# A nanobody against serine acetyltransferase

The surface covered by this nanobody combined strands and loops of a Bacillota serine acetyltransferase, presenting aromatic, aliphatic and basic side chains. All structures and effects on binding described here were predicted by computation, not measured.

Target sequence: MKYDNKFKLFFKMLFRKHLIKKYNCSIGISAKVGNGLSTPHCFSIVIGKGVILGNNCTVFHNVTLGQNKDKYPIIGNNVIIYSGAKIIGNVRVGDNAIIGANAVVTKNVPKNAIVGGVPAKIIKYRGDKDGFY

Starting nanobody: QVKLEESGGGLVQAGRSLRLSCAASEHLDSFYKVGWFRQAPGKERESVAVIEVPLNRTSYADSVKGRFTISRDNAKKTLYLQMNSLKPEDTAVYYCAAQSPAGGFKVSWGQGTQVTVSS

The two are predicted to dock like this:
Amino acid sequence: MKYDNKFKLFFKMLFRKHLIKKYNCSIGISAKVGNGLSTPHCFSIVIGKGVILGNNCTVFHNVTLGQNKDKYPIIGNNVIIYSGAKIIGNVRVGDNAIIGANAVVTKNVPKNAIVGGVPAKIIKYRGDKDGFY
Amino acid sequence: QVKLEESGGGLVQAGRSLRLSCAASEHLDSFYKVGWFRQAPGKERESVAVIEVPLNRTSYADSVKGRFTISRDNAKKTLYLQMNSLKPEDTAVYYCAAQSPAGGFKVSWGQGTQVTVSS
């Protein structure tokens, strides 16, 4: 138990150094990242140390999950964060939300919302329909 | 602006197969959804087969399940629709579509390719 915690921390530090050196990606050592994180292009991703990221999220390249005034985003489960998006500060992102490419998110995002733009605004909500719309 | 160009349509006898291709001007991994739609004369355009790209999740209209297969070649920026056991009811203009995750999640459409299935 105590040995496991120190062993886990040591490998987190080594893994973090590897990510920074090889991929220019930074995941804060105290960030709480759930199971099943997918990074299709692990390049230039910054996840701040106070971030909470739920299970089965997808985070594309050039994404920043960062602080503002020492507050960090809390991201739910099954969230898709497209390339270039910035999620900054005391922001809660609900389950199953989709954050559009290059969006700047500074306000809470409801569950199932699709948001985009600068500043990010709700475009629509996810439906169960298989077609586009 | 994303450009999509369909090919592979034509006249085919019932029971035969066709493969449609859609050449995209961008890598398919950059889209939220890609798919095939069709519009028969006097009918509304309908979804045929769709890939939700980040989850690699496919879905099909009930009328084509088991007969049609959507696939893609990311290196060639090409989306495919393999259409087996074709029926006269499959006669339509087939459209390739791609939904961007940028801006307003706009859908880009190809010009369409005619598929005609004779009995």

Residues are numbered sequentially along each chain, not by an antibody scheme. At each step, a script made one or more swaps in the incumbent, the best binder so far, and the result was compared with it.

## The aromatic patches and their edges

With G104D/V107T, computed binding went up, and the variant became the incumbent. In CDR3, threonine 107 lay against target F132 as the similarly shaped valine had, while position 104 still only grazed target I123. Binder L55 gained a contact with target I80. Both swaps added polarity, but their contributions could not be separated.

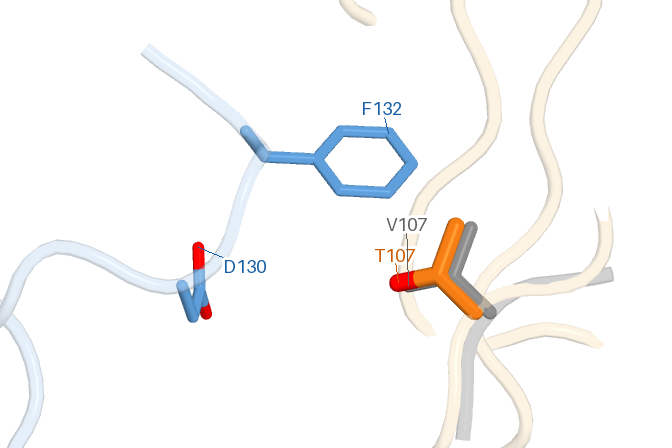
V107T is shown beside target D130 and F132, with the old side chain gray, the new one orange and target residues blue. Only one of the repeated predictions is pictured each time, with dashes for its possible hydrogen bonds; the description keeps to bonds found in a majority of the models.

Y32I/V50F/P54V weakened the modelled interaction and was dropped. Isoleucine 32 kept the tyrosine's contact with target Y82 but missed I98. Valine 54 traded target Y82 for T58, position 50 stayed against target F132, and binder L55 left target I80. Poorer coverage of the two target isoleucines may have contributed.

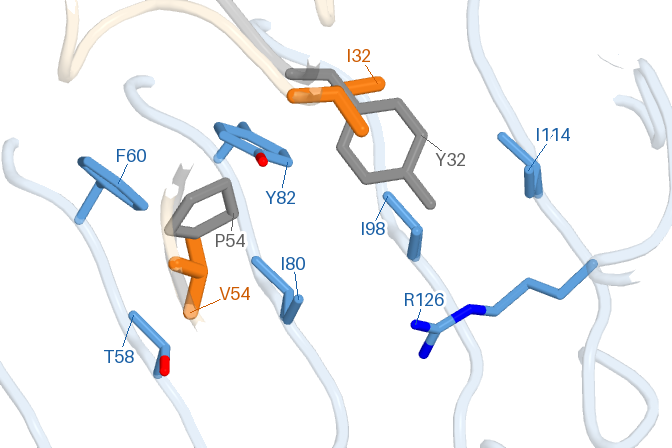
P54V and Y32I appear with target residues including T58, F60, I80, Y82 and I98.

F105Q/T107Y was expected to hurt badly and was not kept. Binder F105 had rested on target I98, G100, I114 and I123, and binder T107 on target F132, but the variant could not be placed reliably. Putting a polar amide on that nonpolar patch was a plausible cause, although this step isolated neither swap.

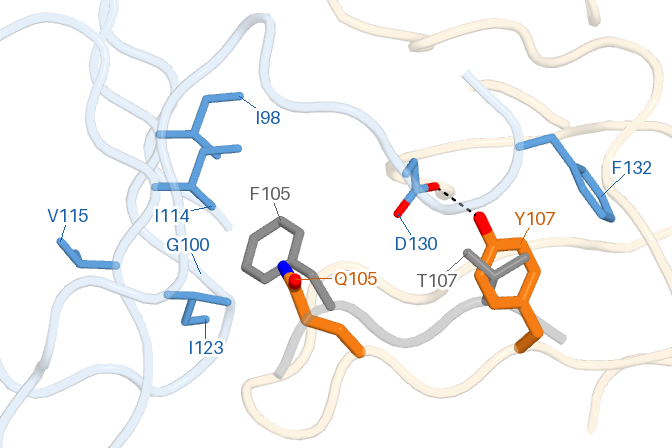
F105Q and T107Y are drawn with target residues including I98, I114, I123 and F132.

Q99E raised computed binding and was carried forward. Glutamate, nearly the same shape as glutamine, preserved this CDR3 position's contact with target F132 and added a salt bridge to target K124. The new charge pair, obtained without giving up packing, probably explained the gain.

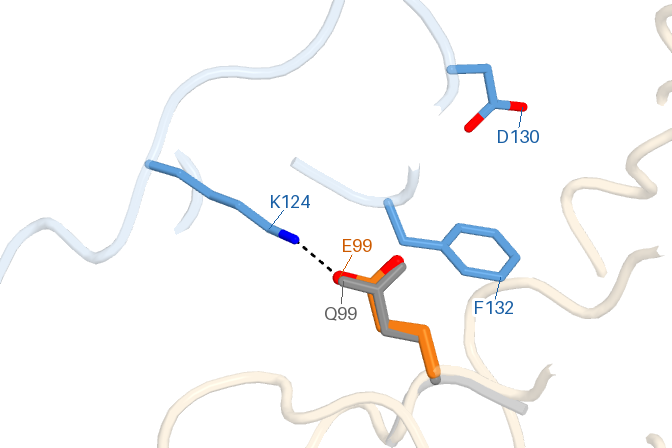
Q99E is shown with target K124, D130 and F132.

After K33R/F105G, the modelled interaction was far weaker, and the incumbent stood. In CDR1, arginine 33 retained the lysine's salt bridge to target D130 and contact with F132; it also reached target Y133 but approached the positively charged K124. Glycine 105 made no lasting contact, and binder Y32, F37 and L55 each lost one. Removing the ring from the target's isoleucine patch seemed the likelier cause.

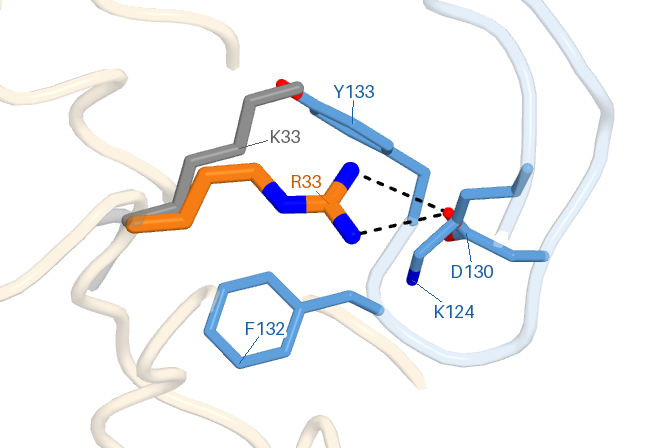
K33R appears among target K124, D130, F132 and Y133.

Computed binding fell steeply with L55N/A98S/F105L, which was discarded. Binder L55 had touched target I80, binder A98 had skirted target F132, and binder F105 had covered target I98, G100 and I114. No dependable arrangement emerged for the variant, so a loss of hydrophobic contact at 55 or 105 could only be suspected.

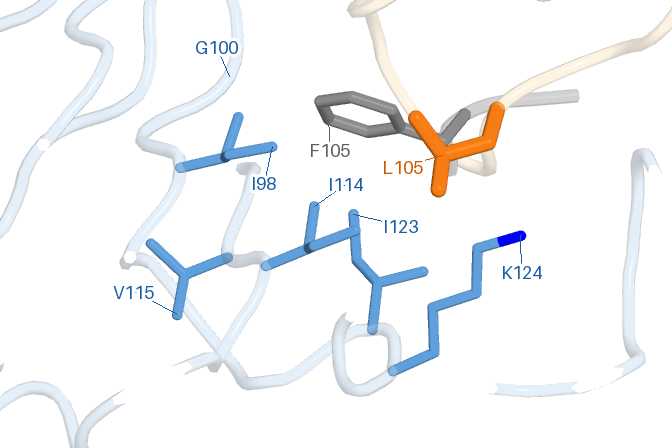
F105L is drawn with target residues including I98, G100, I114 and I123.

## The loops over target I80, Y82 and A101

P54M alone made the modelled interaction much weaker and was rejected. The CDR2 proline had sat against target I80; methionine met target F60 and Y82 instead, and binder L55 also lost I80. The longer, more flexible residue may have unseated the loop despite being hydrophobic.

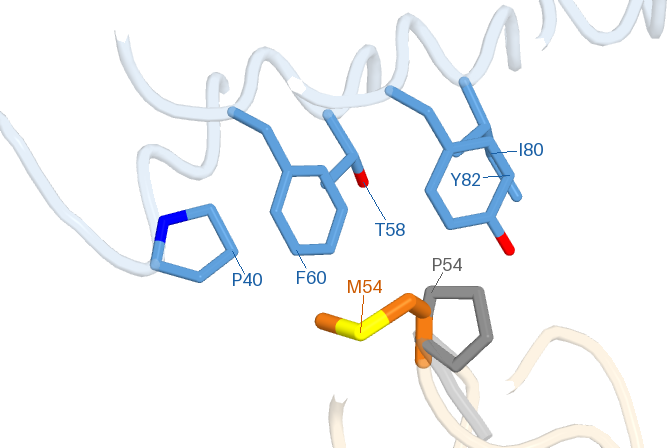
P54M is shown with target P40, T58, F60, I80 and Y82.

Y32F/S59R/A102F lowered computed binding, leaving the incumbent in place. Phenylalanine 32 held target Y82 and I98 as tyrosine had, and position 59 moved from brushing target D130 to brushing D128. Phenylalanine 102 made fuller contact with target A101, and binder P54 gained target Y82, while binder L55 lost target I80. These mixed changes did not clearly explain the decline.

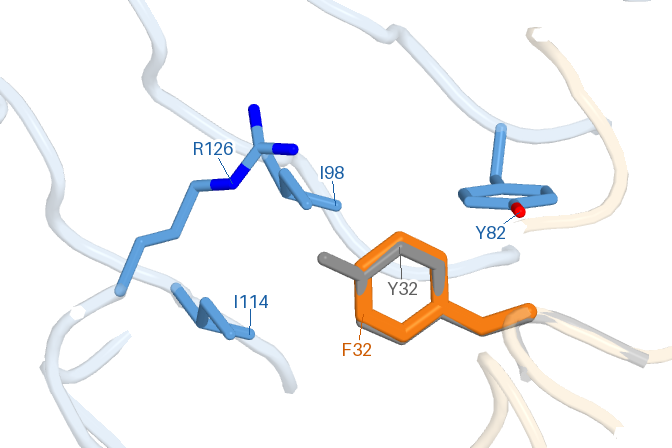
Y32F appears beside target Y82, I98, I114 and R126.

The swap P101D was expected to hurt severely and was set aside. The CDR3 proline had leaned on target Y82 and shared a backbone hydrogen bond with target A101, whereas aspartate held no stable contact. The binder shifted, finding new contacts but losing others, including the salt bridge from its E52 to target R126. Proline probably supplied both a nonpolar face and a fixed loop shape.

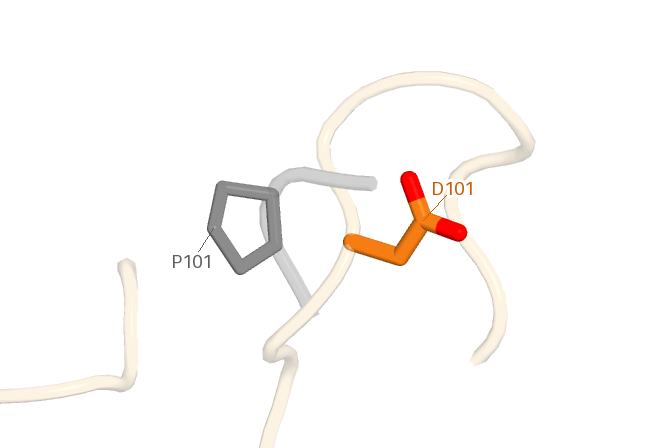
P101D is shown with the old binder laid onto the new pose and no target residue near enough to draw.

K33R/P54A/A102V strengthened the modelled interaction, and all three swaps entered the incumbent. Alanine 54 touched target F60 as well as I80. Arginine 33 stayed on target F132 but lost the salt bridge to D130 and neared the like charge of K124, while position 102 remained at the fringe of target A101. A better fit for the small residue at 54 was plausible, though not isolated.

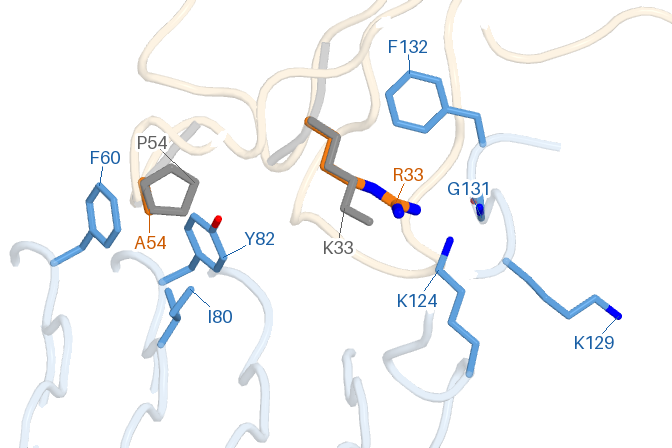
K33R and P54A are drawn with target residues including F60, I80, K124 and F132.

## The isoleucine patch and the target's C-terminal tail

F105E sent computed binding sharply down and was not retained. Phenylalanine had covered target I98, G100, I114 and I123, but glutamate found no consistent partner. Burying a carboxylate against hydrocarbon costs it its water shell with little in return, which likely kept it off the patch.

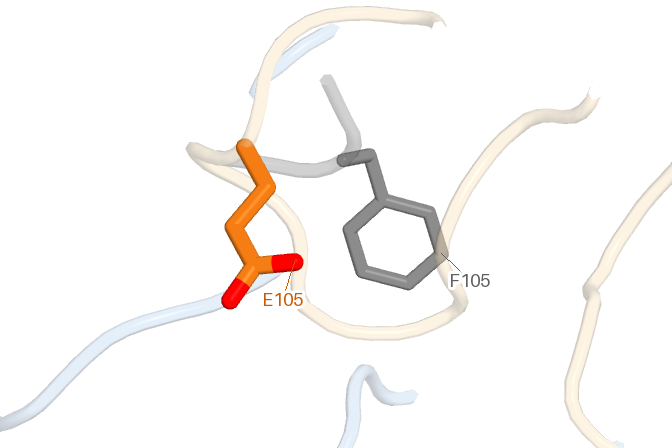
F105E is shown with the old binder superimposed on the new pose and no target residue within drawing range.

The modelled interaction became far weaker with R33K/E52D, so neither swap was adopted. Lysine 33 kept the contact with target F132 and no longer crowded target K124. In CDR2, aspartate 52 scarcely reached target R126, with which glutamate had formed a salt bridge. Since lysine had served in earlier incumbents, the shorter acid was the more probable cause.

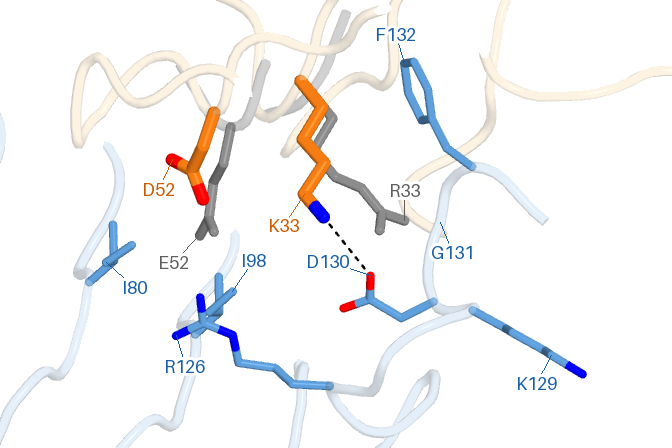
R33K and E52D appear with target residues including R126, D130 and F132.

Y32L/E99L/D104G was expected to hurt greatly and went no further. Binder Y32 had spanned target Y82, I98 and I114, binder E99 had paired with target K124, and binder D104 had lain at the margin of target K121 and I123. The variant's placement was too uncertain to interpret. Losing the ring, losing the salt bridge or loosening CDR3 with glycine could each have mattered.

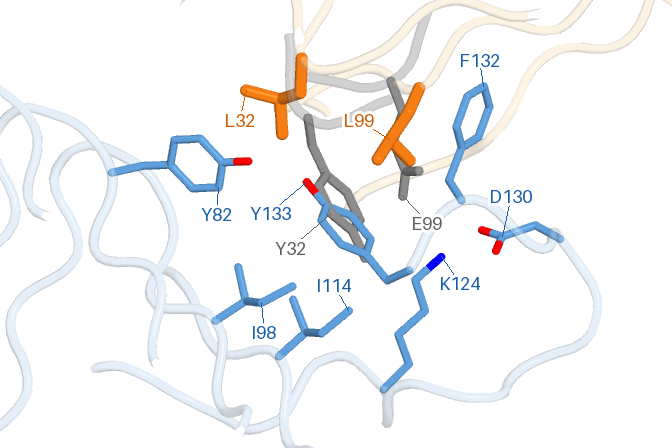
E99L and Y32L are drawn with target residues including Y82, I98, I114, K124 and F132.

T107Y left computed binding about level, and the incumbent kept its threonine. Tyrosine maintained contact with target F132, extended it to G131, and formed hydrogen bonds to target K124 and the backbone of G131 and F132. These may merely have replaced bonds to water. The tolerance also pointed to F105Q as the damaging part of F105Q/T107Y, although the background differed.

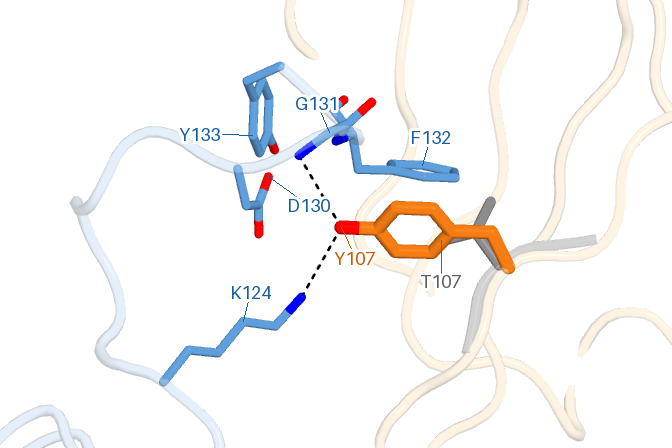
T107Y is shown among target K124, D130, G131, F132 and Y133.

A large drop in computed binding followed F105R, which was rejected. With arginine replacing the ring on the target's isoleucine patch, no trustworthy binding geometry was found. Both charges had now fared badly here, suggesting that the site called for a nonpolar surface.

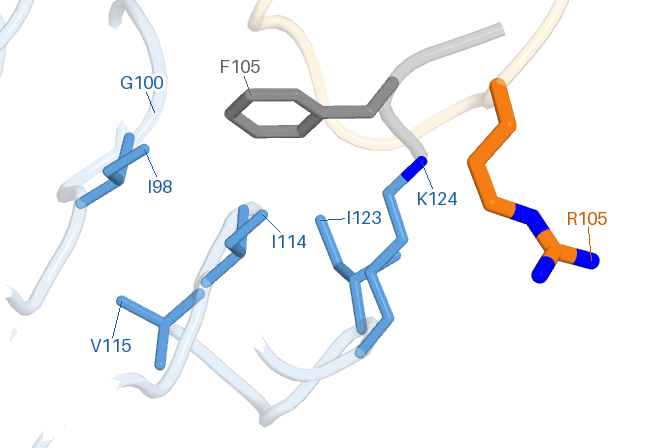
F105R appears with target I98, G100, I114, V115, I123 and K124.

G35Y/E52K greatly weakened the modelled interaction, and the incumbent remained. Lysine 52 turned the salt bridge with target R126 into a meeting of like charges. Glycine 35 had been just within reach of target F132, whereas tyrosine only skimmed target D130. The binder moved, and its R33, F37 and A97 all lost target F132, which met binder S59 instead. Repulsion at 52 and crowding at 35 were both credible causes.

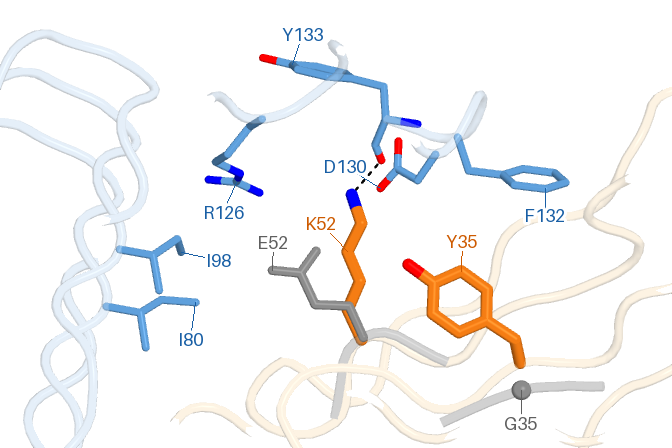
E52K and G35Y are drawn with target residues including R126, D130, F132 and Y133.

## The interface as a whole

The best design carried K33R/P54A/Q99E/A102V/G104D/V107T. Its predicted binding was far stronger than that of the starting nanobody, and its interface was modelled with confidence.

Final sequence: QVKLEESGGGLVQAGRSLRLSCAASEHLDSFYRVGWFRQAPGKERESVAVIEVALNRTSYADSVKGRFTISRDNAKKTLYLQMNSLKPEDTAVYYCAAESPVGDFKTSWGQGTQVTVSS

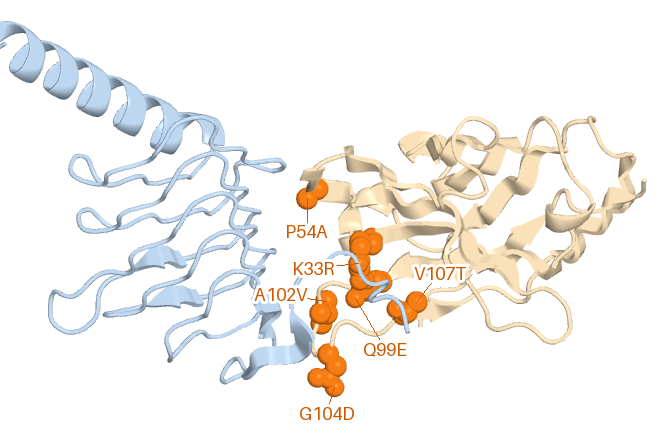
The whole final complex is shown with the target pale blue, the binder pale orange and side chains that differ from the start as orange spheres.

The predictions favored a binder with phenylalanine at 105 over target I98, G100, I114 and I123, and proline at 101 against target Y82. Every variant lacking either did far worse. They also favored a compact residue at binder position 54, alanine or proline, next to target I80. Binder Y32 and L55 completed this nonpolar face, though neither was swapped alone.

Along the target's tail, the preferred binder had glutamates at 52 and 99 to pair with target R126 and K124. Its R33, F37, A97, E99 and T107 surrounded target F132, and position 107 accepted tyrosine about as well as threonine. The predictions argued against charge at 105, aspartate at 101 and a long side chain at 54. Less directly, they argued against any loss of the ring at 105 and against shortening the acid or reversing the charge at 52.